Side-chain swaps in a minibinder against an Actinomycetes polyketide cyclase family protein

The target was an Actinomycetes protein of the polyketide cyclase / dehydrase and lipid transport family, possibly a single domain of it.

Target sequence: MEHRTSVLTTAGPTELWRALTDPTEWPRWTASMTRVEALDGPVAPGNRFRIVQPGLRPMVWTVTGYVDGSSYEWTASLPGVTSVAWHAVGSAPDGRFRIELGIRQSGPLAPLVGLLVGRRTRRYVDAEAEGLVRYAEHAG

Starting binder, 68 residues: SEIDEYISGFSPEQRKVLKEAFEKLENGRKPDLEEVLKKAKKYGDEKFIKLAVSIKLVMKFFFHDLPN

Co-folded model of the target and the binder:
């Protein structure tokens, strides 16, 4: 299963990047997350976050990719399923900026997980992208 | 449907139970697979046993506090 969403915004790249890299604040502006706990420190390679979402078991995500000012991804591994979520800031053709959020799930149970939680997962990713843009536009 | 395609190799009784299980989980409720799983184990239906066990694993690791 793979889902991505991209949202155009008038917010600047610094504000977008700050919002993306402060995940412990995400529950304040998105309903898709109840709590985010930093286990090892800021968003940086190898650091972990415990994320609680409505209806889902708390999961630990490890930062497994990081390009400063541009993008990062984190990975949660469970029996039979590996989930990778990415977060990116980019430019748009008309001089505005955009954010891209996405998730990919792979492994022997991934088709079943997609059938059981895929609709909820897509809703959560969409809501996170919309909430991020709304927050960044009002904060800046 | 994508669910219908995924379960198309099972008996009509098994497909009915699996569809109900998927619907219950989508609505945040705990599915009941125990009777069909016991029958499948008794007759050695390995394909259904594997799927039912996989659904239980997904319930264990992805869902929290499902009511009956």
């Amino acid at each position: 299963m793979e889902h991505r969403t991209s949202v155009l915004t008038t917010a600047g790249p610094t504000e977008l990047w700050r919002a993306l890299t402060d995940p412990t604040e995400w529950p304040r502006w998105t309903a898709s997350m109840t709590r985010v706990e930093a286990l090892d420190g800021p968003v940086a390679p190898g650091n972990r976050f415990r994320i609680v979402q409505p209806g889902l078991r708390p999961m630990v995500w490890t930062v497994t990719g990081y390009v400063d000012g541009s993008s990062y991804e984190w990975t949660a591994s469970l029996p039979g399923v590996t989930s990778v979520a990415w977060h990116a800031v980019g430019s748009a053709p008309d001089g505005r900026f955009r954010i891209e959020l996405g998730i990919r799930q792979s492994g022997p149970l991934a088709p079943l997980v997609g059938l059981l939680v895929g609709r909820r997962t897509r809703r959560y990713v969409d809501a996170e992208a919309e909430g991020l843009v709304r927050y960044a536009e009002h904060a800046g | 449907s994508e669910i219908d395609e995924y379960i198309s190799g099972f008996s009509p009784e098994q497909r009915k139970v699996l569809k109900e299980a998927f619907e219950k989980l989508e609505n945040g409720r705990k599915p009941d697979l125990e009777e069909v799983l016991k029958k499948a184990k008794k007759y050695g239906d390995e394909k259904f046993i594997k799927l039912a066990v996989s659904i239980k694993l997904v319930m264990k690791f992805f869902f929290h506090d499902l009511p009956n």

All structures, and all judgments of whether binding rose, fell or held, were computed rather than measured.

1. The E26Q swap replaced Glu26 in binder helix 2, which formed a salt bridge with target Arg119. The variant was predicted to be far better able to bind, and it became the parent. Gln26 hydrogen-bonded to the backbone of target Leu115 and lay against Leu116, while binder Phe63 gained contact with target Leu56 and Leu116. An amide can donate a hydrogen bond to a backbone carbonyl, which a carboxylate cannot, and this may have outweighed the lost salt bridge.

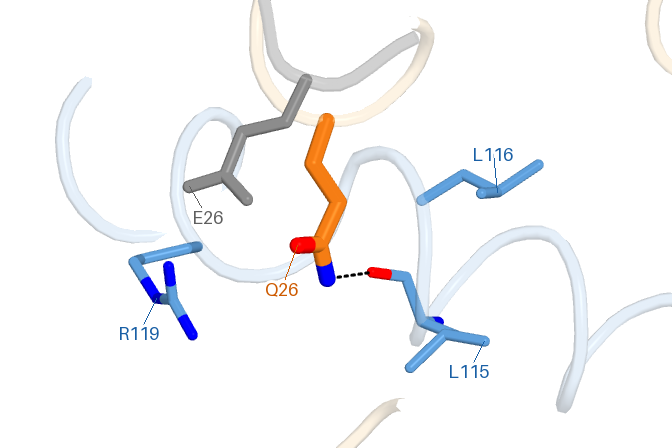
The E26Q swap, with the old side chain in gray, the new one in orange, and target Leu115, Leu116 and Arg119 in blue. Dashes in these pictures mark polar contacts in a single prediction; a bond that most other predictions lack is treated as absent in the text.

2. F61L exchanged the helix 4 phenylalanine that rested on target Pro79 for leucine. The computed call was that binding was about flat, and the parent was retained. Leu61 also rested on Pro79, suggesting that this contact did not require an aromatic ring.

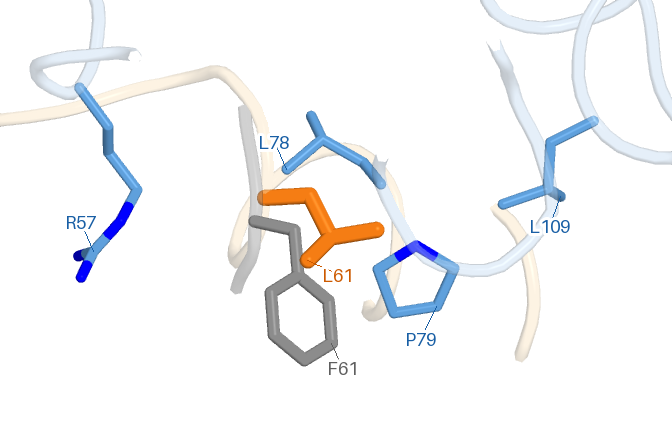
F61L with target Arg57, Leu78, Pro79 and Leu109.

3. E2D and Q26R were made together. Binder Glu2 lay against target Leu115, and Gln26 bonded to that residue's backbone and touched target Leu116. Predicted binding stayed roughly where it was, and neither swap was kept. Asp2 added a salt bridge with target Arg119, whereas Arg26 preserved the backbone bond but brought a positive charge near the same arginine. The favorable and unfavorable charge effects may have cancelled.

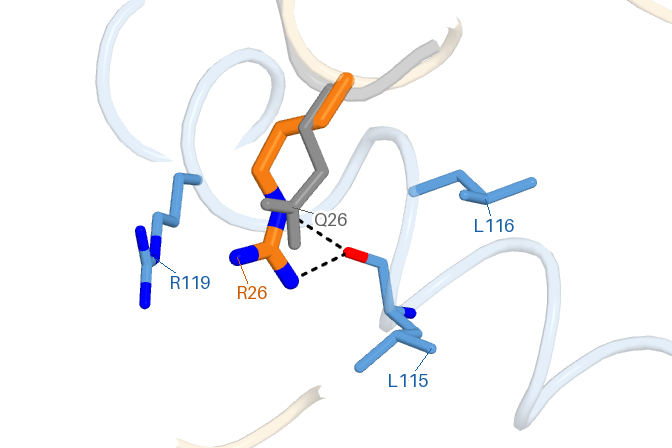
Q26R with target Leu115, Leu116 and Arg119.

4. Y6F and F22I altered Tyr6 in binder helix 1, which touched target Pro111, Leu112 and Leu115, and Phe22 in helix 2, which touched target Leu112, Leu115 and Leu116. As modelled, the variant probably bound about as strongly as the parent, which stayed in place. Phe6 kept the tyrosine's partners. Ile22 lost Leu112, but binder Ile55 picked it up and binder Val58 reached Leu116, so neighboring side chains may have compensated.

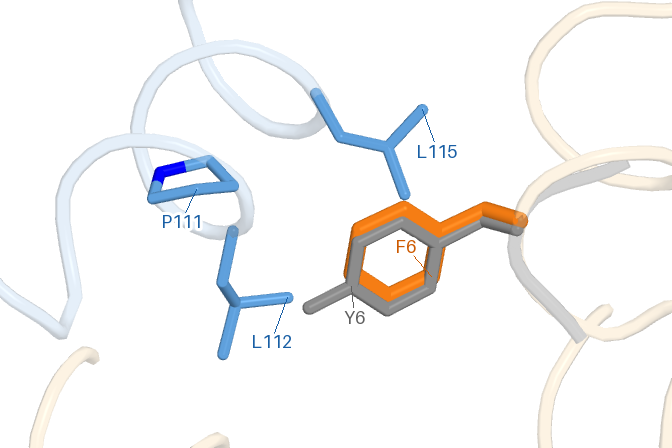
Y6F with target Pro111, Leu112 and Leu115.

5. F22M put methionine in place of the ring lying against target Leu112, Leu115 and Leu116. Swapped into the parent, it boosted predicted binding and was carried forward. Met22 kept Leu115 and Leu116. Elsewhere, binder Asn27 gained a hydrogen bond to target Arg119, and binder Val58 and Phe62 reached target Leu116 and Val117, respectively, although some other contacts lapsed. A flexible, unbranched side chain may have let the helices settle together better than either phenylalanine or isoleucine did.

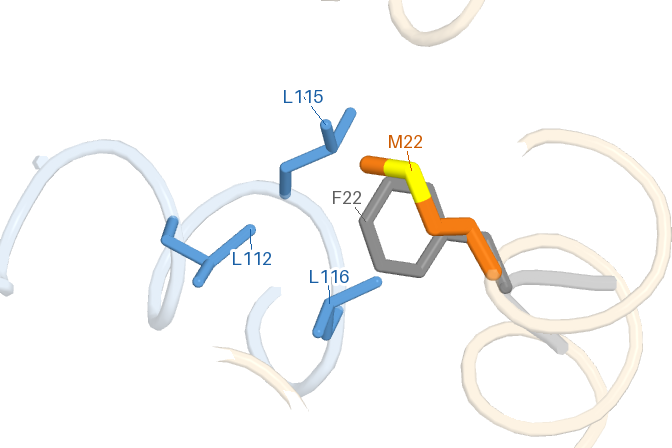
F22M with target Leu112, Leu115 and Leu116.

6. H64P fell in the binder loop after helix 4, where His64 made a backbone-to-backbone hydrogen bond with target Gly55 and lay against Leu56 and Arg57. The swap was predicted to leave the binder far less able to bind, and it was dropped. Pro64 still touched these residues, but the Gly55 bond disappeared, as did the bonds from the backbones of binder Lys60 and Phe62 to target Arg57. Proline lacks an amide hydrogen and restricts backbone geometry, which probably disrupted pairing with this target loop.

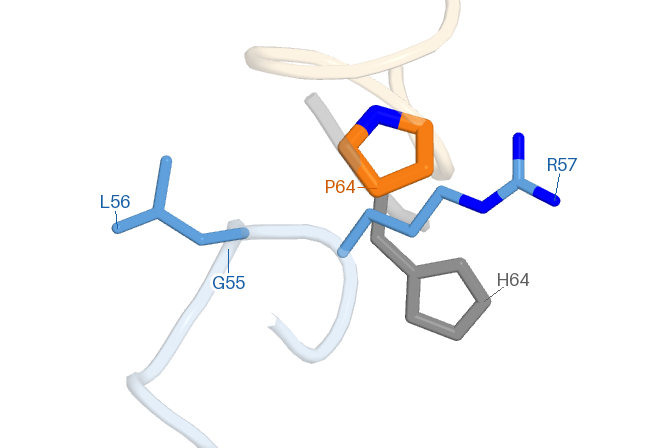
H64P with target Gly55, Leu56 and Arg57.

7. F63H changed the binder loop residue that sat against target Val117. The prediction was that binding was down, so Phe63 remained. His63 only grazed target Gly55, Arg57, Leu116, Val117 and Arg120. The smaller, more polar ring was probably a poorer partner for valine, and a new hydrogen bond from binder Gln26 to target Arg119 apparently did not make up for it.

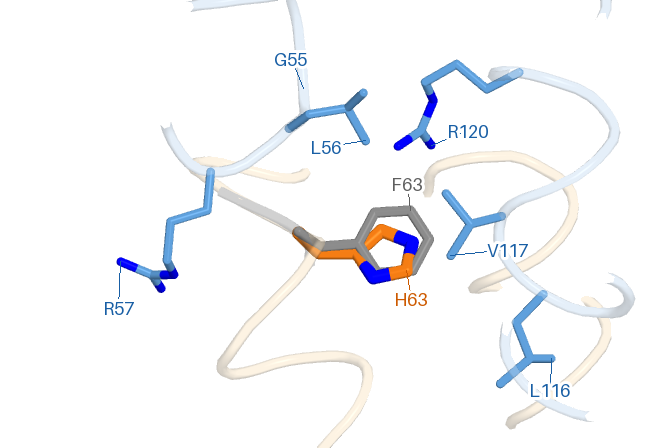
F63H with target Gly55, Leu56, Arg57, Leu116, Val117 and Arg120.

8. Y6F, now made alone, removed the hydroxyl from the ring covering target Pro111, Leu112 and Leu115. Computed binding essentially stayed put, and the parent was unchanged. Phe6 covered the same residues, and binder Ile55 gained contact with target Leu112 and Leu116. The ring appeared to do the work here, with little contribution from the hydroxyl.

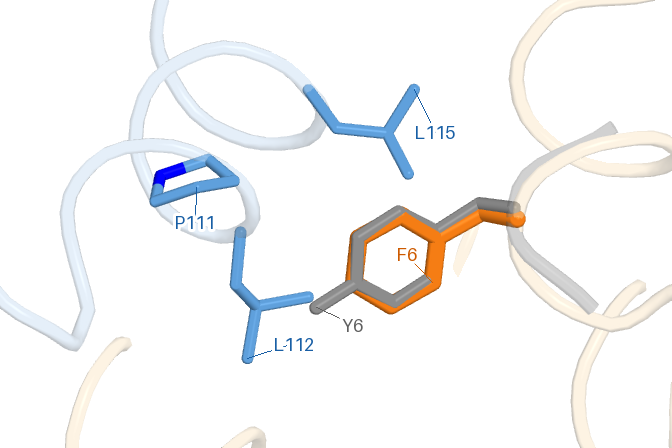
Y6F beside target Pro111, Leu112 and Leu115.

9. S54L enlarged a helix 4 serine that only brushed target Leu109 and Leu112. The variant was expected to bind about as strongly as the parent and was not adopted. Leu54 settled against Leu109, while binder Gln26 and Ile55 gained contact with target Arg119 and Leu116, respectively. The contacts did not explain why the added packing brought no benefit.

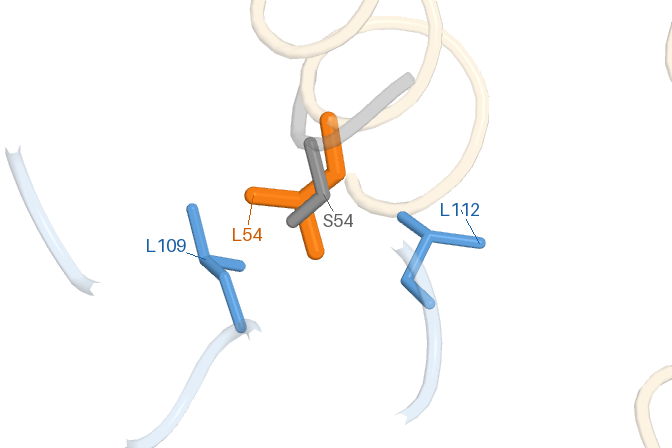
S54L with target Leu109 and Leu112.

10. Y43S was combined with F61L. Tyr43, in binder helix 3, had no persistent contact with the target, and Phe61 rested on target Pro79. Introduced together, the swaps raised predicted binding, and this variant became the parent. Ser43 likewise made no lasting contact, and Leu61 kept Pro79. Along helix 4, Ile55 gained target Leu112 and Leu116, and Leu57 gained target Leu109, suggesting that the helix sat more snugly. F61L alone had been neutral in an earlier parent, but Y43S was never isolated, so neither swap could be given the credit.

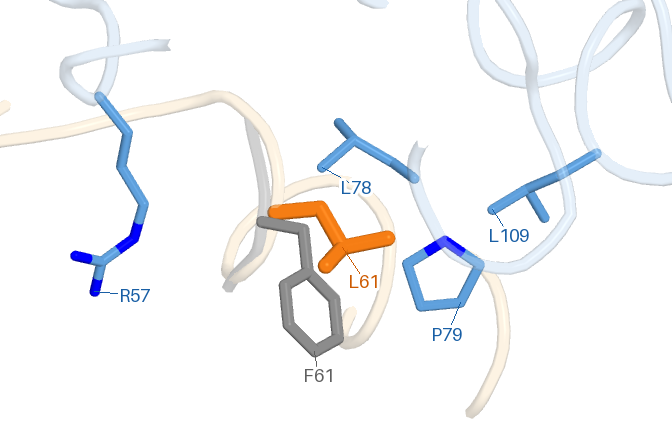
F61L beside target Arg57, Leu78, Pro79 and Leu109.

11. I55L and V58A both lay in binder helix 4, where Ile55 touched target Leu112 and Leu116, and Val58 touched these and target Val113. The pair was predicted to leave the binder less able to bind and was set aside. Leu55 kept only Leu112, and Ala58 scarcely reached Val113 and Leu116. Thinner coverage of the target's nonpolar helix face was the likely cause, though the share of each swap was unresolved.

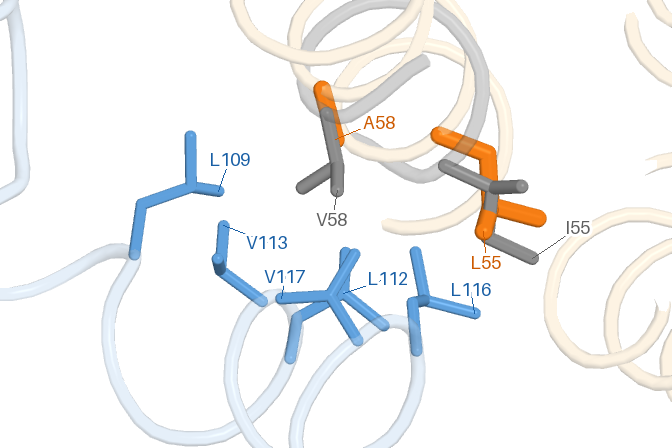
V58A and I55L with target Leu109, Leu112, Val113, Leu116 and Val117.

12. F62Y added a hydroxyl to binder Phe62, which nestled among target Met59, Leu78, Val81, Val113 and Val117 and made a backbone-to-backbone hydrogen bond with target Arg57. The computed call was little change in binding, and Phe62 was retained. Tyr62 lost Met59 and Val81 but preserved the other contacts and the backbone bond, which seemed to suffice.

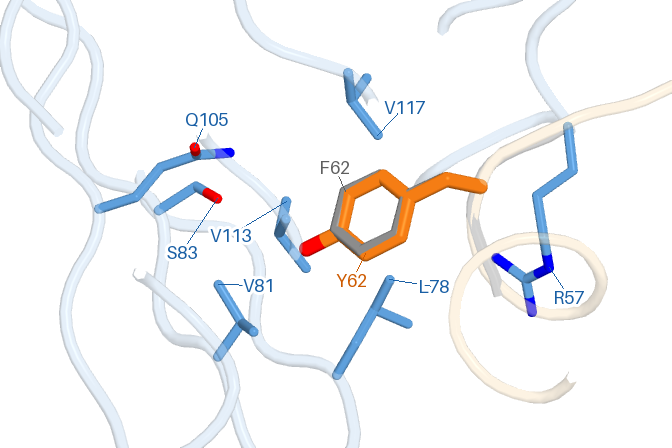
F62Y with target Arg57, Leu78, Val81, Val113 and Val117 among the residues drawn.

13. F62L replaced the same ring, and L66S replaced a binder loop leucine that lay against target Gly55. Predicted binding went down, and both swaps were discarded. Leu62 kept the backbone bond and target Leu78 and Val113, but lost Met59, Val81 and, unlike tyrosine, Val117. Ser66 made no stable contact, and the bond from binder Asn27 to target Arg119 lapsed. An underfilled pocket, a looser binder tail or both could have been responsible.

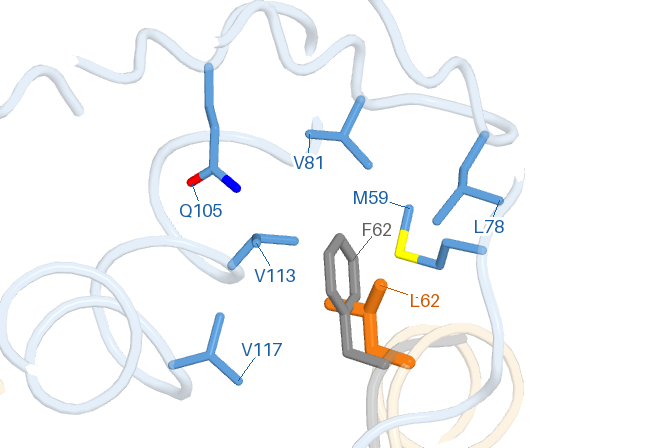
F62L with target Met59, Leu78, Val81, Gln105, Val113 and Val117.

14. Q26M replaced the glutamine bonded to the backbone of target Leu115, and L61F returned phenylalanine to the position facing target Pro79. By prediction, the variant probably bound less strongly, and the parent stood. Met26 lay against target Leu116 without the hydrogen bond, and Phe61 kept Pro79. Binder Asn27, Ile55 and Leu57 lost target Arg119, Leu116 and Leu109, respectively. The result fitted a preference for a hydrogen-bond donor at position 26, although L61F may also have contributed.

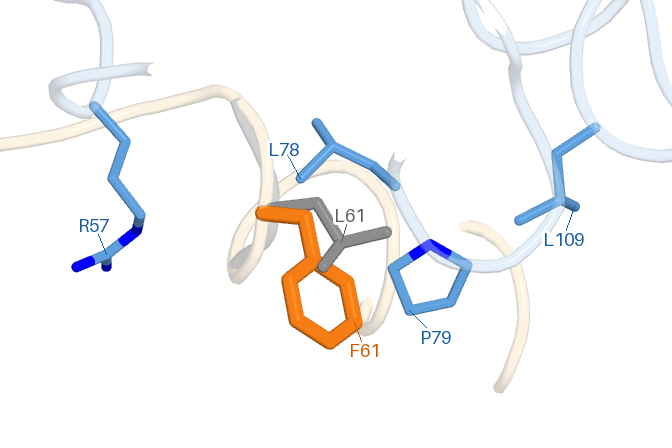
L61F with target Arg57, Leu78, Pro79 and Leu109.

15. S54N and L57V changed binder Ser54, which lightly touched target Leu109 and Leu112, and binder Leu57, which leaned on Leu109. Swapped into the parent, they did not appreciably alter predicted binding and were not kept. Asn54 now met Leu109, while the shorter Val57 hardly reached it, so one contact may have substituted for the other.

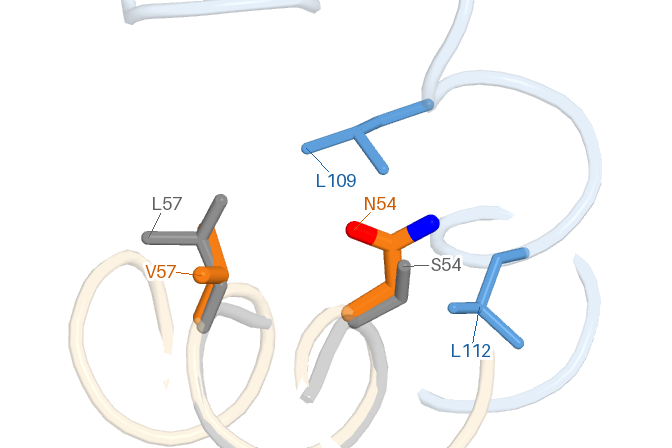
S54N and L57V with target Leu109 and Leu112.

16. E2R was paired with L25K. Binder Glu2 made only glancing contact with target Leu115, and Leu25, in helix 2, lay against target Leu116. Computed binding fell sharply, and the variant was rejected. Arg2 rested on Leu115 but came close to the like charge of target Arg122, and Lys25 had no consistent target partner. Binder Ile3, Asn27 and Ile55 also lost contacts. Charge repulsion and the replacement of a nonpolar interface residue by a charged one were both plausible causes.

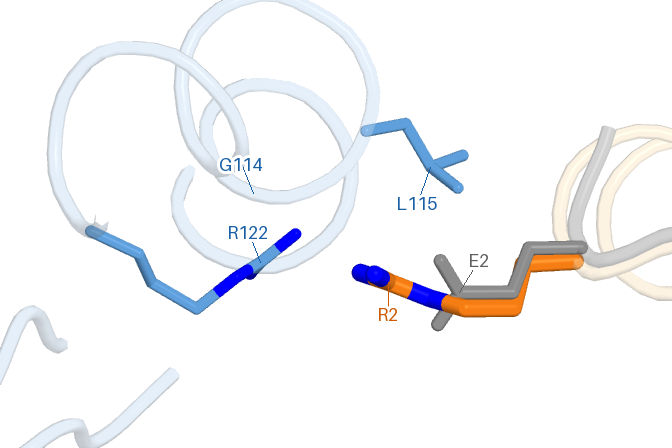
E2R with target Gly114, Leu115 and Arg122.

17. F62W enlarged the ring held among target Met59, Leu78, Val81, Val113 and Val117. The swap was predicted to leave the binder about as able to bind, and the parent was retained. Trp62 kept all these partners and the backbone bond with target Arg57. The pocket seemed to accommodate the larger ring without offering it any new partner.

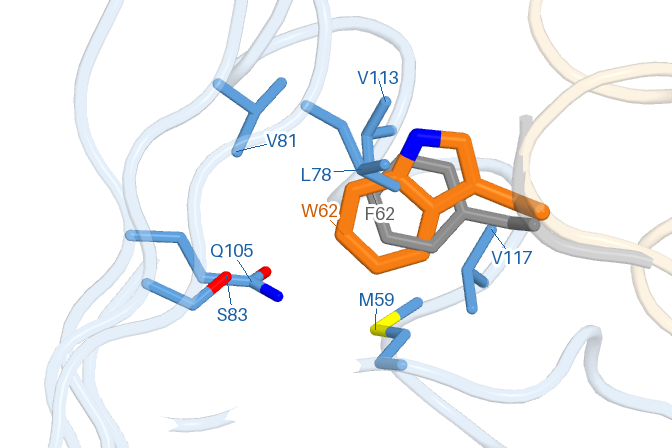
F62W with target Met59, Leu78, Val81, Val113 and Val117 among the residues drawn.

The best design overall was variant 10, which carried E26Q, F22M, Y43S and F61L. It was predicted to bind far better than the start, and its interface was modelled with confidence.

Final binder: SEIDEYISGFSPEQRKVLKEAMEKLQNGRKPDLEEVLKKAKKSGDEKFIKLAVSIKLVMKLFFHDLPN

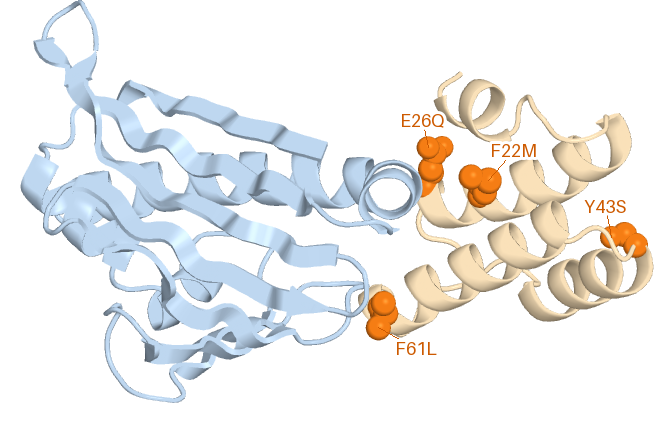
The final complex, with the target in pale blue, the binder in pale orange and the side chains that differ from the start as orange spheres.

The predictions favored broad nonpolar coverage of the target helix face formed by Leu112, Val113, Leu115, Leu116 and Val117. Binder Ile3, Tyr6, Met22, Leu25, Leu51, Ile55, Val58 and Phe63 supplied it. Position 6 accepted tyrosine or phenylalanine, and position 22 did best with flexible methionine. Beside this patch, position 26 favored a donor such as glutamine for the backbone of target Leu115, while binder Asn27 bonded to target Arg119.

They also favored an aromatic residue at binder position 62, where phenylalanine, tyrosine and tryptophan were comparable, and a binder backbone at positions 60, 62 and 64 able to hydrogen-bond with target Gly55 and Arg57. Binder positions 54, 57 and 61 were more tolerant, although Leu61 with Ser43 gave the best result. The clearest things to avoid in the binder were proline at 64, glutamate at 26 and histidine at 63. On the less direct evidence of paired swaps, the predictions also disfavored smaller side chains at 58 and 62, lysine at 25, and arginine at 2 near target Arg122.